Mutating a nanobody against a Tenacibaculum histidine kinase

Target, a Tenacibaculum histidine kinase or possibly one domain of it: MIQPNLTYIQKLANGDKDFEQQLLAVIQKEFPTEKTLYFNLLKEKKYNELAELIHKIKHKFTILGLEKETILASNFEKDIKEQNFNLQEKFETILNTISDFLTTI

Starting nanobody (VHH): QVQLQESGGGLVQAGGSLRLSCAASGNINLIILEGWYRQAPGKEREFVASIFEEDIELYADSVKGRFTISRDNAKNTVYLQMNSLKPEDTAVYYCAVSTGFKGNPYGPYVYWGQGTQVTVSS

Predicted starting complex, target first:
């Protein structure tokens, strides 16, 4: 089970609650929009733009402490440029897991 | 690993401006967050400004509207433009970067520069 968490954000903030809250707010604001755009770009087969978006989404995986999922996202980013969708279902599962996590905080 | 080289500190009169630079080298493709912190004598280190995902700018309330963080991707350099400086901005300013997980069995690394002194006289 993938477990997003705030440990990395808290380490970066080093006790600075203002920074922690600003960074978390950015993720909460951007991620739903990026998830929607992901599905739109995939449907429209805009694979170069999709790869760029996956690259941006991947950084949110990292900041939410998802090491293995960050590696998967990097591989999917490369694969999508060659129209290889083998990792698509796993990637989308991670998106849903993050969506769910963001509702609990 | 990531190496950081800070520059641009100095002495300036209140109301003046300074531009700090932080050049990153080494495994720079792993950097996901870059920023500036400062520490005044007798105070804890505090957040000043940060760039997340190369383009999202975050600022402490105390510097909003006066400081601007920016990045030159070609030079792998992050800048802090400090305008309308006040004596309370006097501190050692530290550049910090955070990397992703690659090559790190214990999680992401945070790297710090050595600091550059900014002194704002009244």

The site was mostly helical. Target residues Y8, L12, F19, L23, V26 and I63 offered a hydrophobic surface, accompanied by the polar or charged Q22, E30, K56, H59, K60, T62 and E67. The nanobody met it with all three CDRs and some framework.

Numbering runs sequentially along each chain rather than by an antibody scheme, and mutations are always the binder's. All structures and outcomes here are model predictions, not experimental results. Each step was compared with the baseline, the best design up to that point.

With I32M+F101Y, predicted binding appeared diminished, and the baseline stood. Binder I32 had rested against target Y8, H59 and T62, and binder F101 against target T62, G65 and E67. The mutant could not be placed reliably, so its contacts offered no explanation.

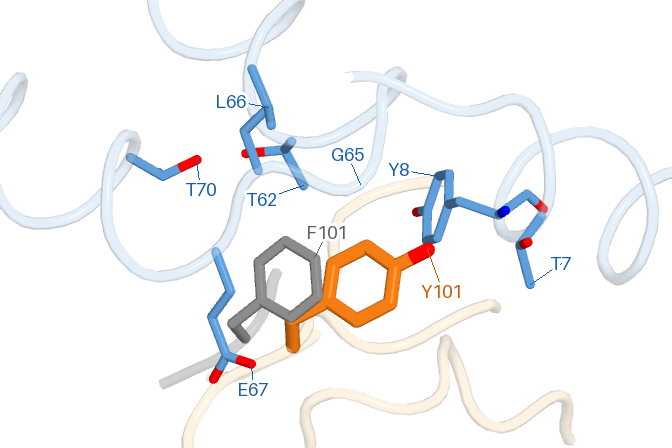
F101Y near target T62, G65 and E67, with the old side chain gray, the new one orange and target residues blue. The close-ups each come from a single predicted structure, whose polar contacts are dashed; a bond that most other predictions lack is treated as absent in the text.

L58I+P108L was classed as neutral for predicted affinity and was not kept. In CDR2, isoleucine retained target L23 and traded F19 for Q22. In CDR3, leucine reached beyond target Y8 to K11 and L12, but the wider contact brought no net benefit.

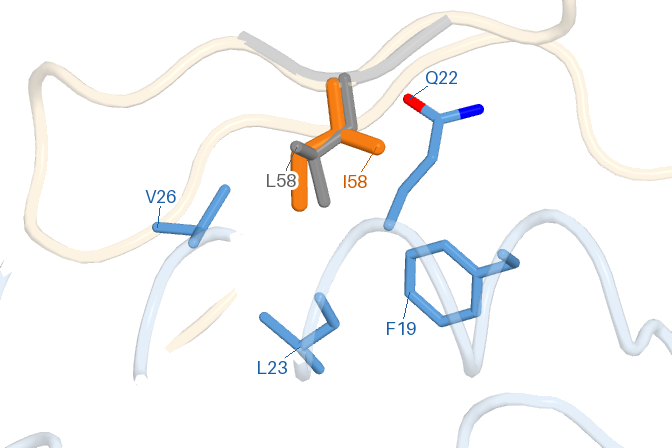
L58I beside target F19, Q22, L23 and V26.

The L30D+L33F variant was predicted to bind more strongly and became the baseline. Binder position 30 made no steady contact before or after. At CDR1 position 33, leucine had touched target F19 and L23, whereas phenylalanine touched L12 and F19. A broad ring may suit this hydrophobic patch, though neither mutation was tested alone.

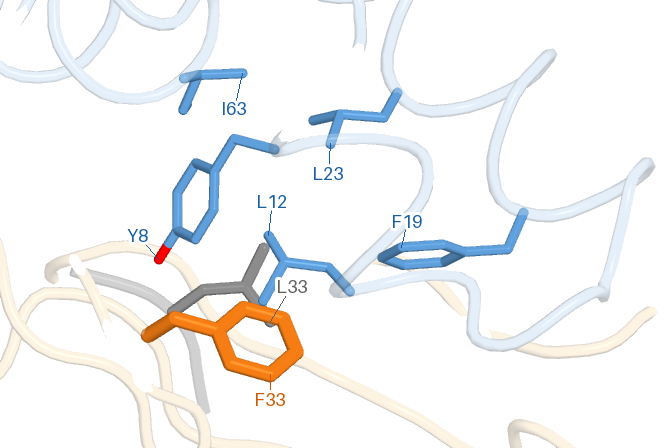
L33F among target Y8, L12, F19, L23 and I63.

As a result of I56S+S98L, predicted affinity was gained, and both mutations were carried forward. Binder position 56 exchanged contact with target V26 for a hydrogen bond to E30. Position 98 gave up its hydrogen bond to target Y8, but leucine nestled against Y8, L12 and I63. Each side chain plausibly matched its surroundings better, although the pose also shifted.

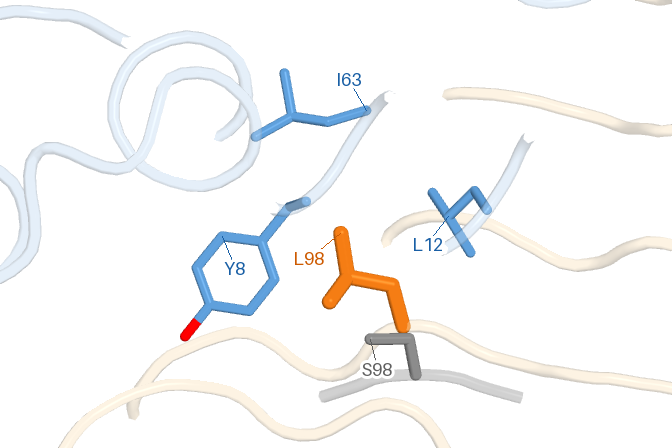
S98L with target Y8, L12 and I63.

The predicted verdict on F52W+L58D was far worse, and the pair was dropped. Binder F52 had lain against target L23, I27, K60 and I63. In a shifted pose, tryptophan lost I27, met H59 and hydrogen-bonded to E30. Aspartate at 58 formed a salt bridge with target K29, but sat near the like-charged E30 and abandoned F19, Q22 and L23. The new polar bonds probably could not repay the lost hydrophobic cover.

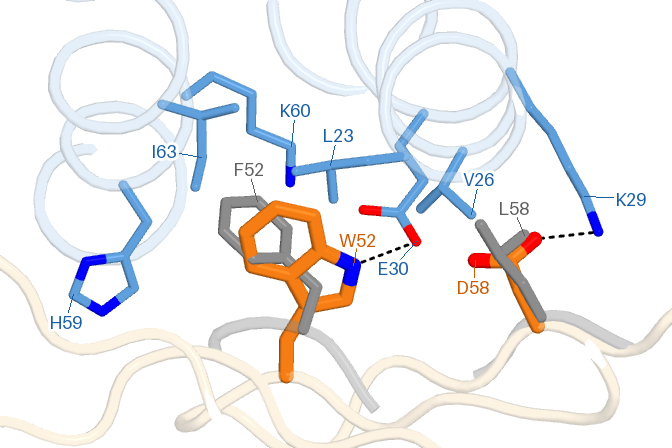
F52W+L58D near target L23, V26, K29, E30 and I63, with the old binder laid onto the new pose.

L98A+V110I decreased predicted affinity and was discarded. Alanine kept target Y8 but no longer reached L12 or I63, while isoleucine at 110 added K11 to its L12 contact. The space vacated by binder L98 seemed the likelier cost.

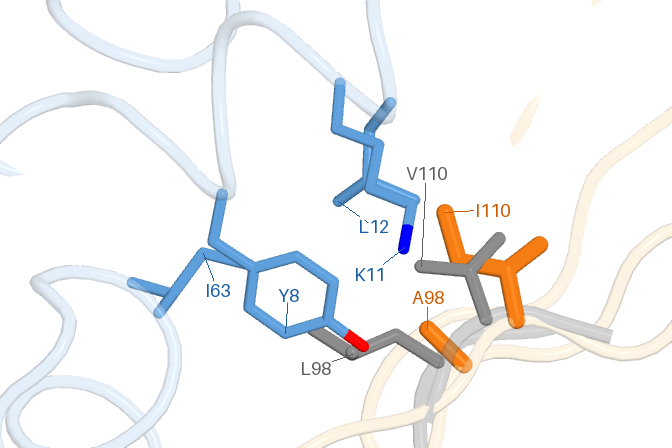
L98A+V110I with target Y8, K11, L12 and I63.

In the presence of E53Y+S56D, modelled binding weakened, leaving the baseline in place. Tyrosine lay along target H55, K56 and H59, removing the glutamate's repulsion with E30 and E34 but also its salt bridge to K60. Aspartate at 56 replaced a hydrogen bond to target E30 with a nearby like charge, which may have cancelled any relief.

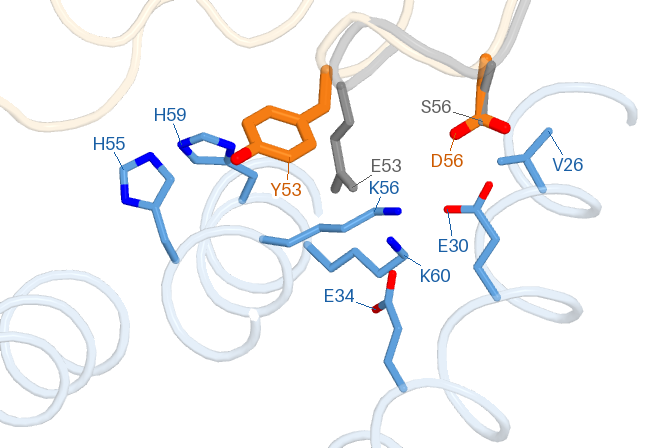
E53Y+S56D near target E30, E34, K56, H59 and K60.

F33W+P108Y was rated neutral in the predictions and was not adopted. Tryptophan covered target L12 and F19 as phenylalanine had. Tyrosine at 108 kept the backbone hydrogen bond to target Y8 and contact with Y8 and T62, but lost E67. The extra bulk seemed tolerated without being useful.

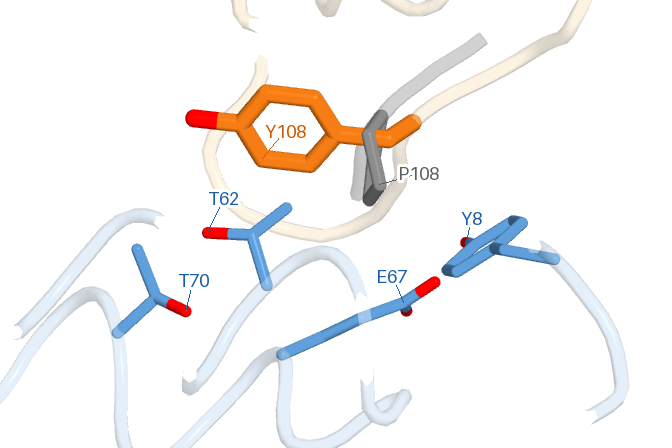
P108Y beside target Y8, T62, E67 and T70.

Binding of L58N+Y59V was predicted to be weaker than the baseline's, so it was set aside. Binder L58 had spanned target F19, Q22, L23 and V26, of which asparagine retained only F19. Position 59 lost a marginal touch on target Q22. As with aspartate, a polar residue at 58 seemed a poor cover for this surface.

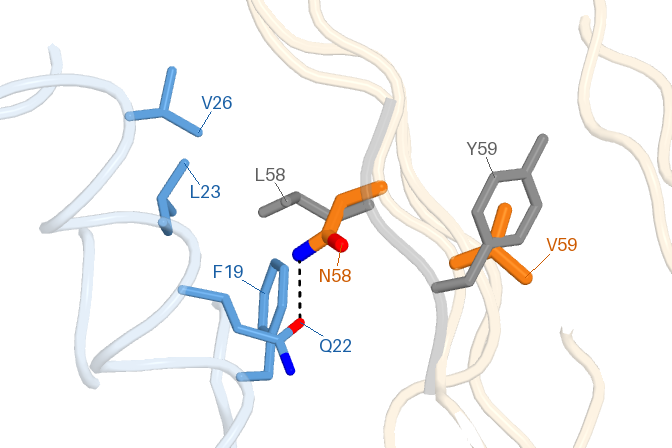
L58N+Y59V with target F19, Q22, L23 and V26.

Predicted affinity was lost with F33V+Y59L, which was not retained. Valine still touched target L12 but fell short of F19. Binder position 59 gained a backbone hydrogen bond to target Q22, apparently too little to compensate for the missing ring.

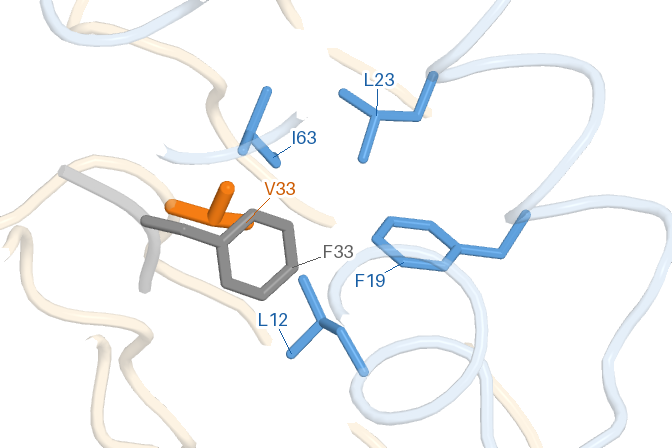
F33V among target L12, F19, L23 and I63.

I32Q+F52E came out far worse in the predictions and was rejected. Binder I32 had contacted target H59 and T62, and binder F52 had contacted target L23, I27, K60 and I63. No dependable pose emerged, though burying a carboxylate in the phenylalanine's largely hydrophobic seat would be expected to be costly.

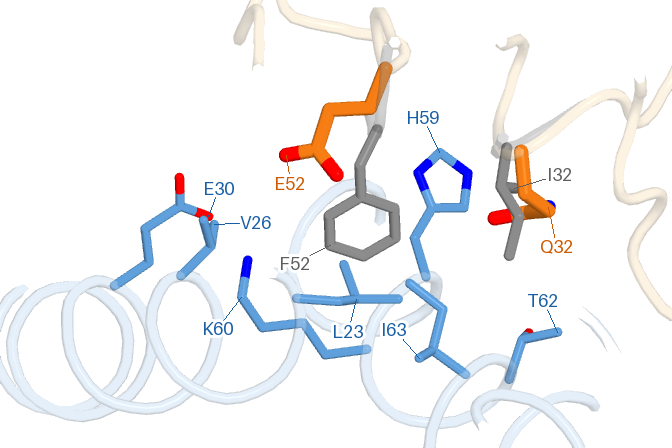
I32Q+F52E near target L23, E30, H59, K60, T62 and I63.

With S50R+G107E, computed affinity decreased sharply, and the baseline stayed. Binder S50 had only grazed target F19, and binder G107 target E67. The mutant's placement was too uncertain to interpret. Arginine might have crowded F19, or glutamate might have repelled E67.

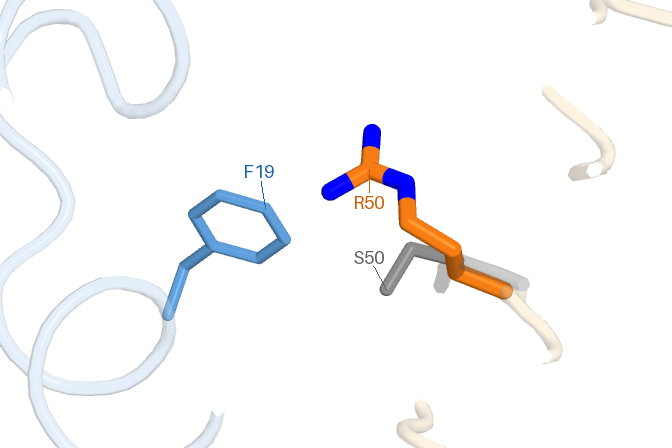
S50R beside target F19.

Under I32Y+F52L, predicted binding appeared greatly diminished, and neither mutation was kept. Tyrosine retained target H59 and exchanged T62 for I63. Leucine held target L23 and gained V26 but lost I27, K60 and I63, while binder E53 lost its salt bridge to target K60. Hydrophobicity alone may not suffice at 52, although every substitution there came with another mutation.

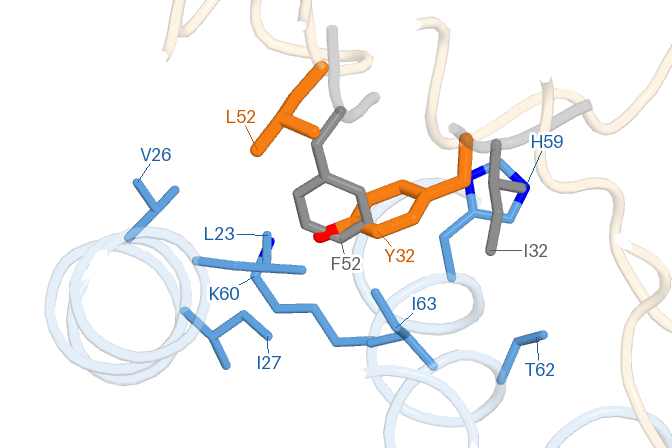
I32Y+F52L with target L23, V26, I27, H59, K60, T62 and I63.

E53N+L58I was classed as enhancing predicted affinity and became the baseline. Asparagine gave up the salt bridge to target K60, but escaped repulsion from E30 and E34 and hydrogen-bonded to H59 and K56, including the latter's backbone. Isoleucine at 58 touched the same target residues as leucine. This pointed to position 53 as the likelier contributor, without isolating it.

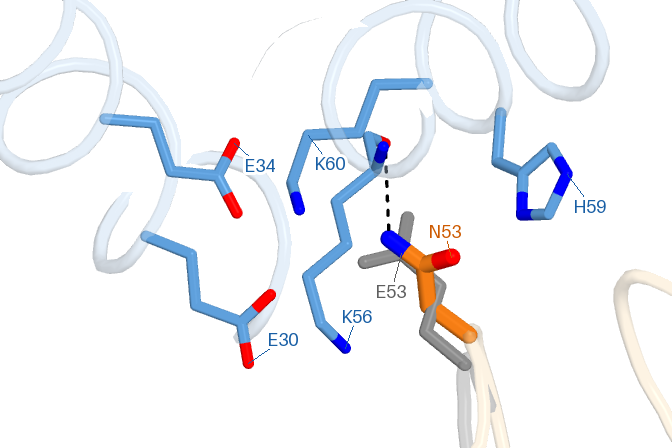
E53N among target E30, E34, K56, H59 and K60.

The Y106F+P108L variant was predicted to bind far more weakly and was dropped. Position 106 went from no steady contact to brushing target Y8. Leucine at 108 still touched Y8 but lost the backbone hydrogen bond to it, along with T62 and E67. Binder F47, V110 and W112 also lost contacts. Because P108L had appeared in a neutral pair earlier, the damage might have depended on Y106F or on the changed baseline.

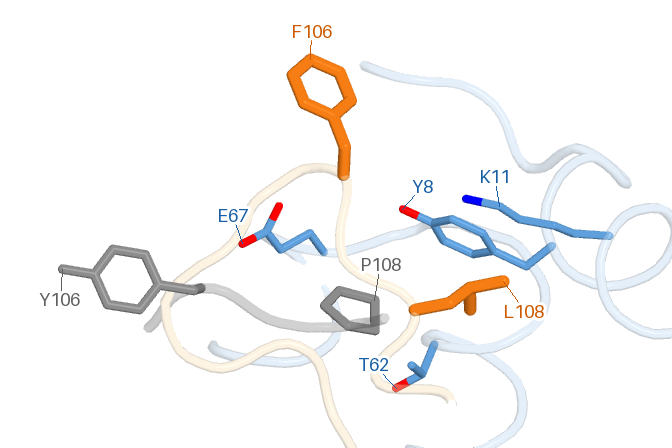
Y106F+P108L near target Y8, K11, T62 and E67.

G100L+P108L brought a loss of predicted affinity and was not kept. Position 100 went from skimming target T62 to touching T70. Leucine at 108 preserved proline's contacts, adding target G65 and a backbone hydrogen bond to E67. These contacts did not explain the decline; replacing glycine and proline may have disturbed the loop's preferred shape.

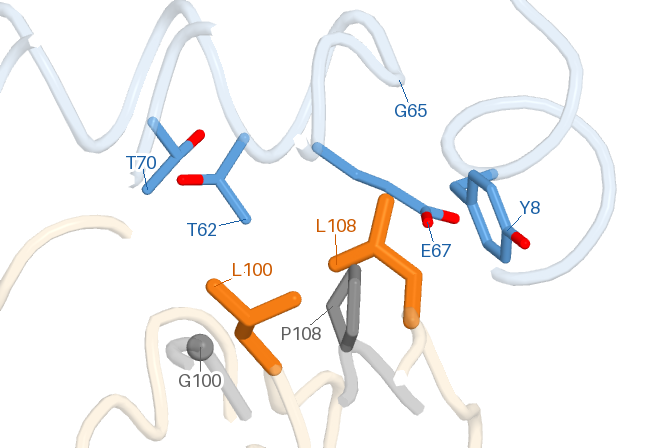
G100L+P108L with target Y8, T62, G65, E67 and T70.

In a word, the prediction for F33Y+V110T was worse, and the baseline held. Tyrosine kept target L12 and F19, but threonine lost valine's contacts with K11 and L12. The backbone hydrogen bond from binder P108 to target Y8 also disappeared. Added polarity beside L12 was a plausible cause, from either mutation.

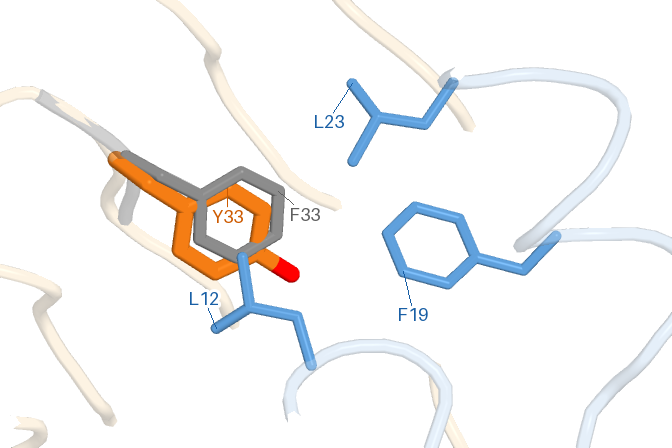
F33Y beside target L12, F19 and L23.

The best design overall carried L30D+L33F+E53N+I56S+L58I+S98L. It was predicted to bind far better than the start, with a confidently modelled interface.

Final nanobody: QVQLQESGGGLVQAGGSLRLSCAASGNINDIIFEGWYRQAPGKEREFVASIFNEDSEIYADSVKGRFTISRDNAKNTVYLQMNSLKPEDTAVYYCAVLTGFKGNPYGPYVYWGQGTQVTVSS

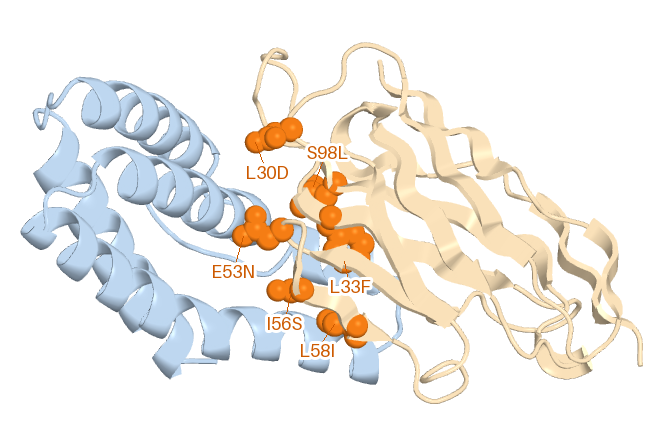
The final complex, with the target pale blue, the binder pale orange and side chains that differ from the start as orange spheres.

For this target, the predictions favored a well-fitted hydrophobic center. That meant a large aromatic at binder position 33 over target L12 and F19, phenylalanine at 52 against L23 and I63, leucine or isoleucine at 58 across F19, L23 and V26, and leucine at 98 among Y8, L12 and I63. Binder I32, F47, P108 and V110 extended this surface, and framework Y37 hydrogen-bonded to the backbone of target L12.

At the charged edge, they favored small, neutral hydrogen-bonding residues: binder N53 toward target K56 and H59, and binder S56 toward target E30. They disfavored acids at binder positions 52, 56 and 58, shrinking 33 or 98, replacing I32 or F52, and large charged residues at 50 and 107. Since mutations always came in pairs, each preference is an inference, and additional contacts alone did not guarantee better predicted binding.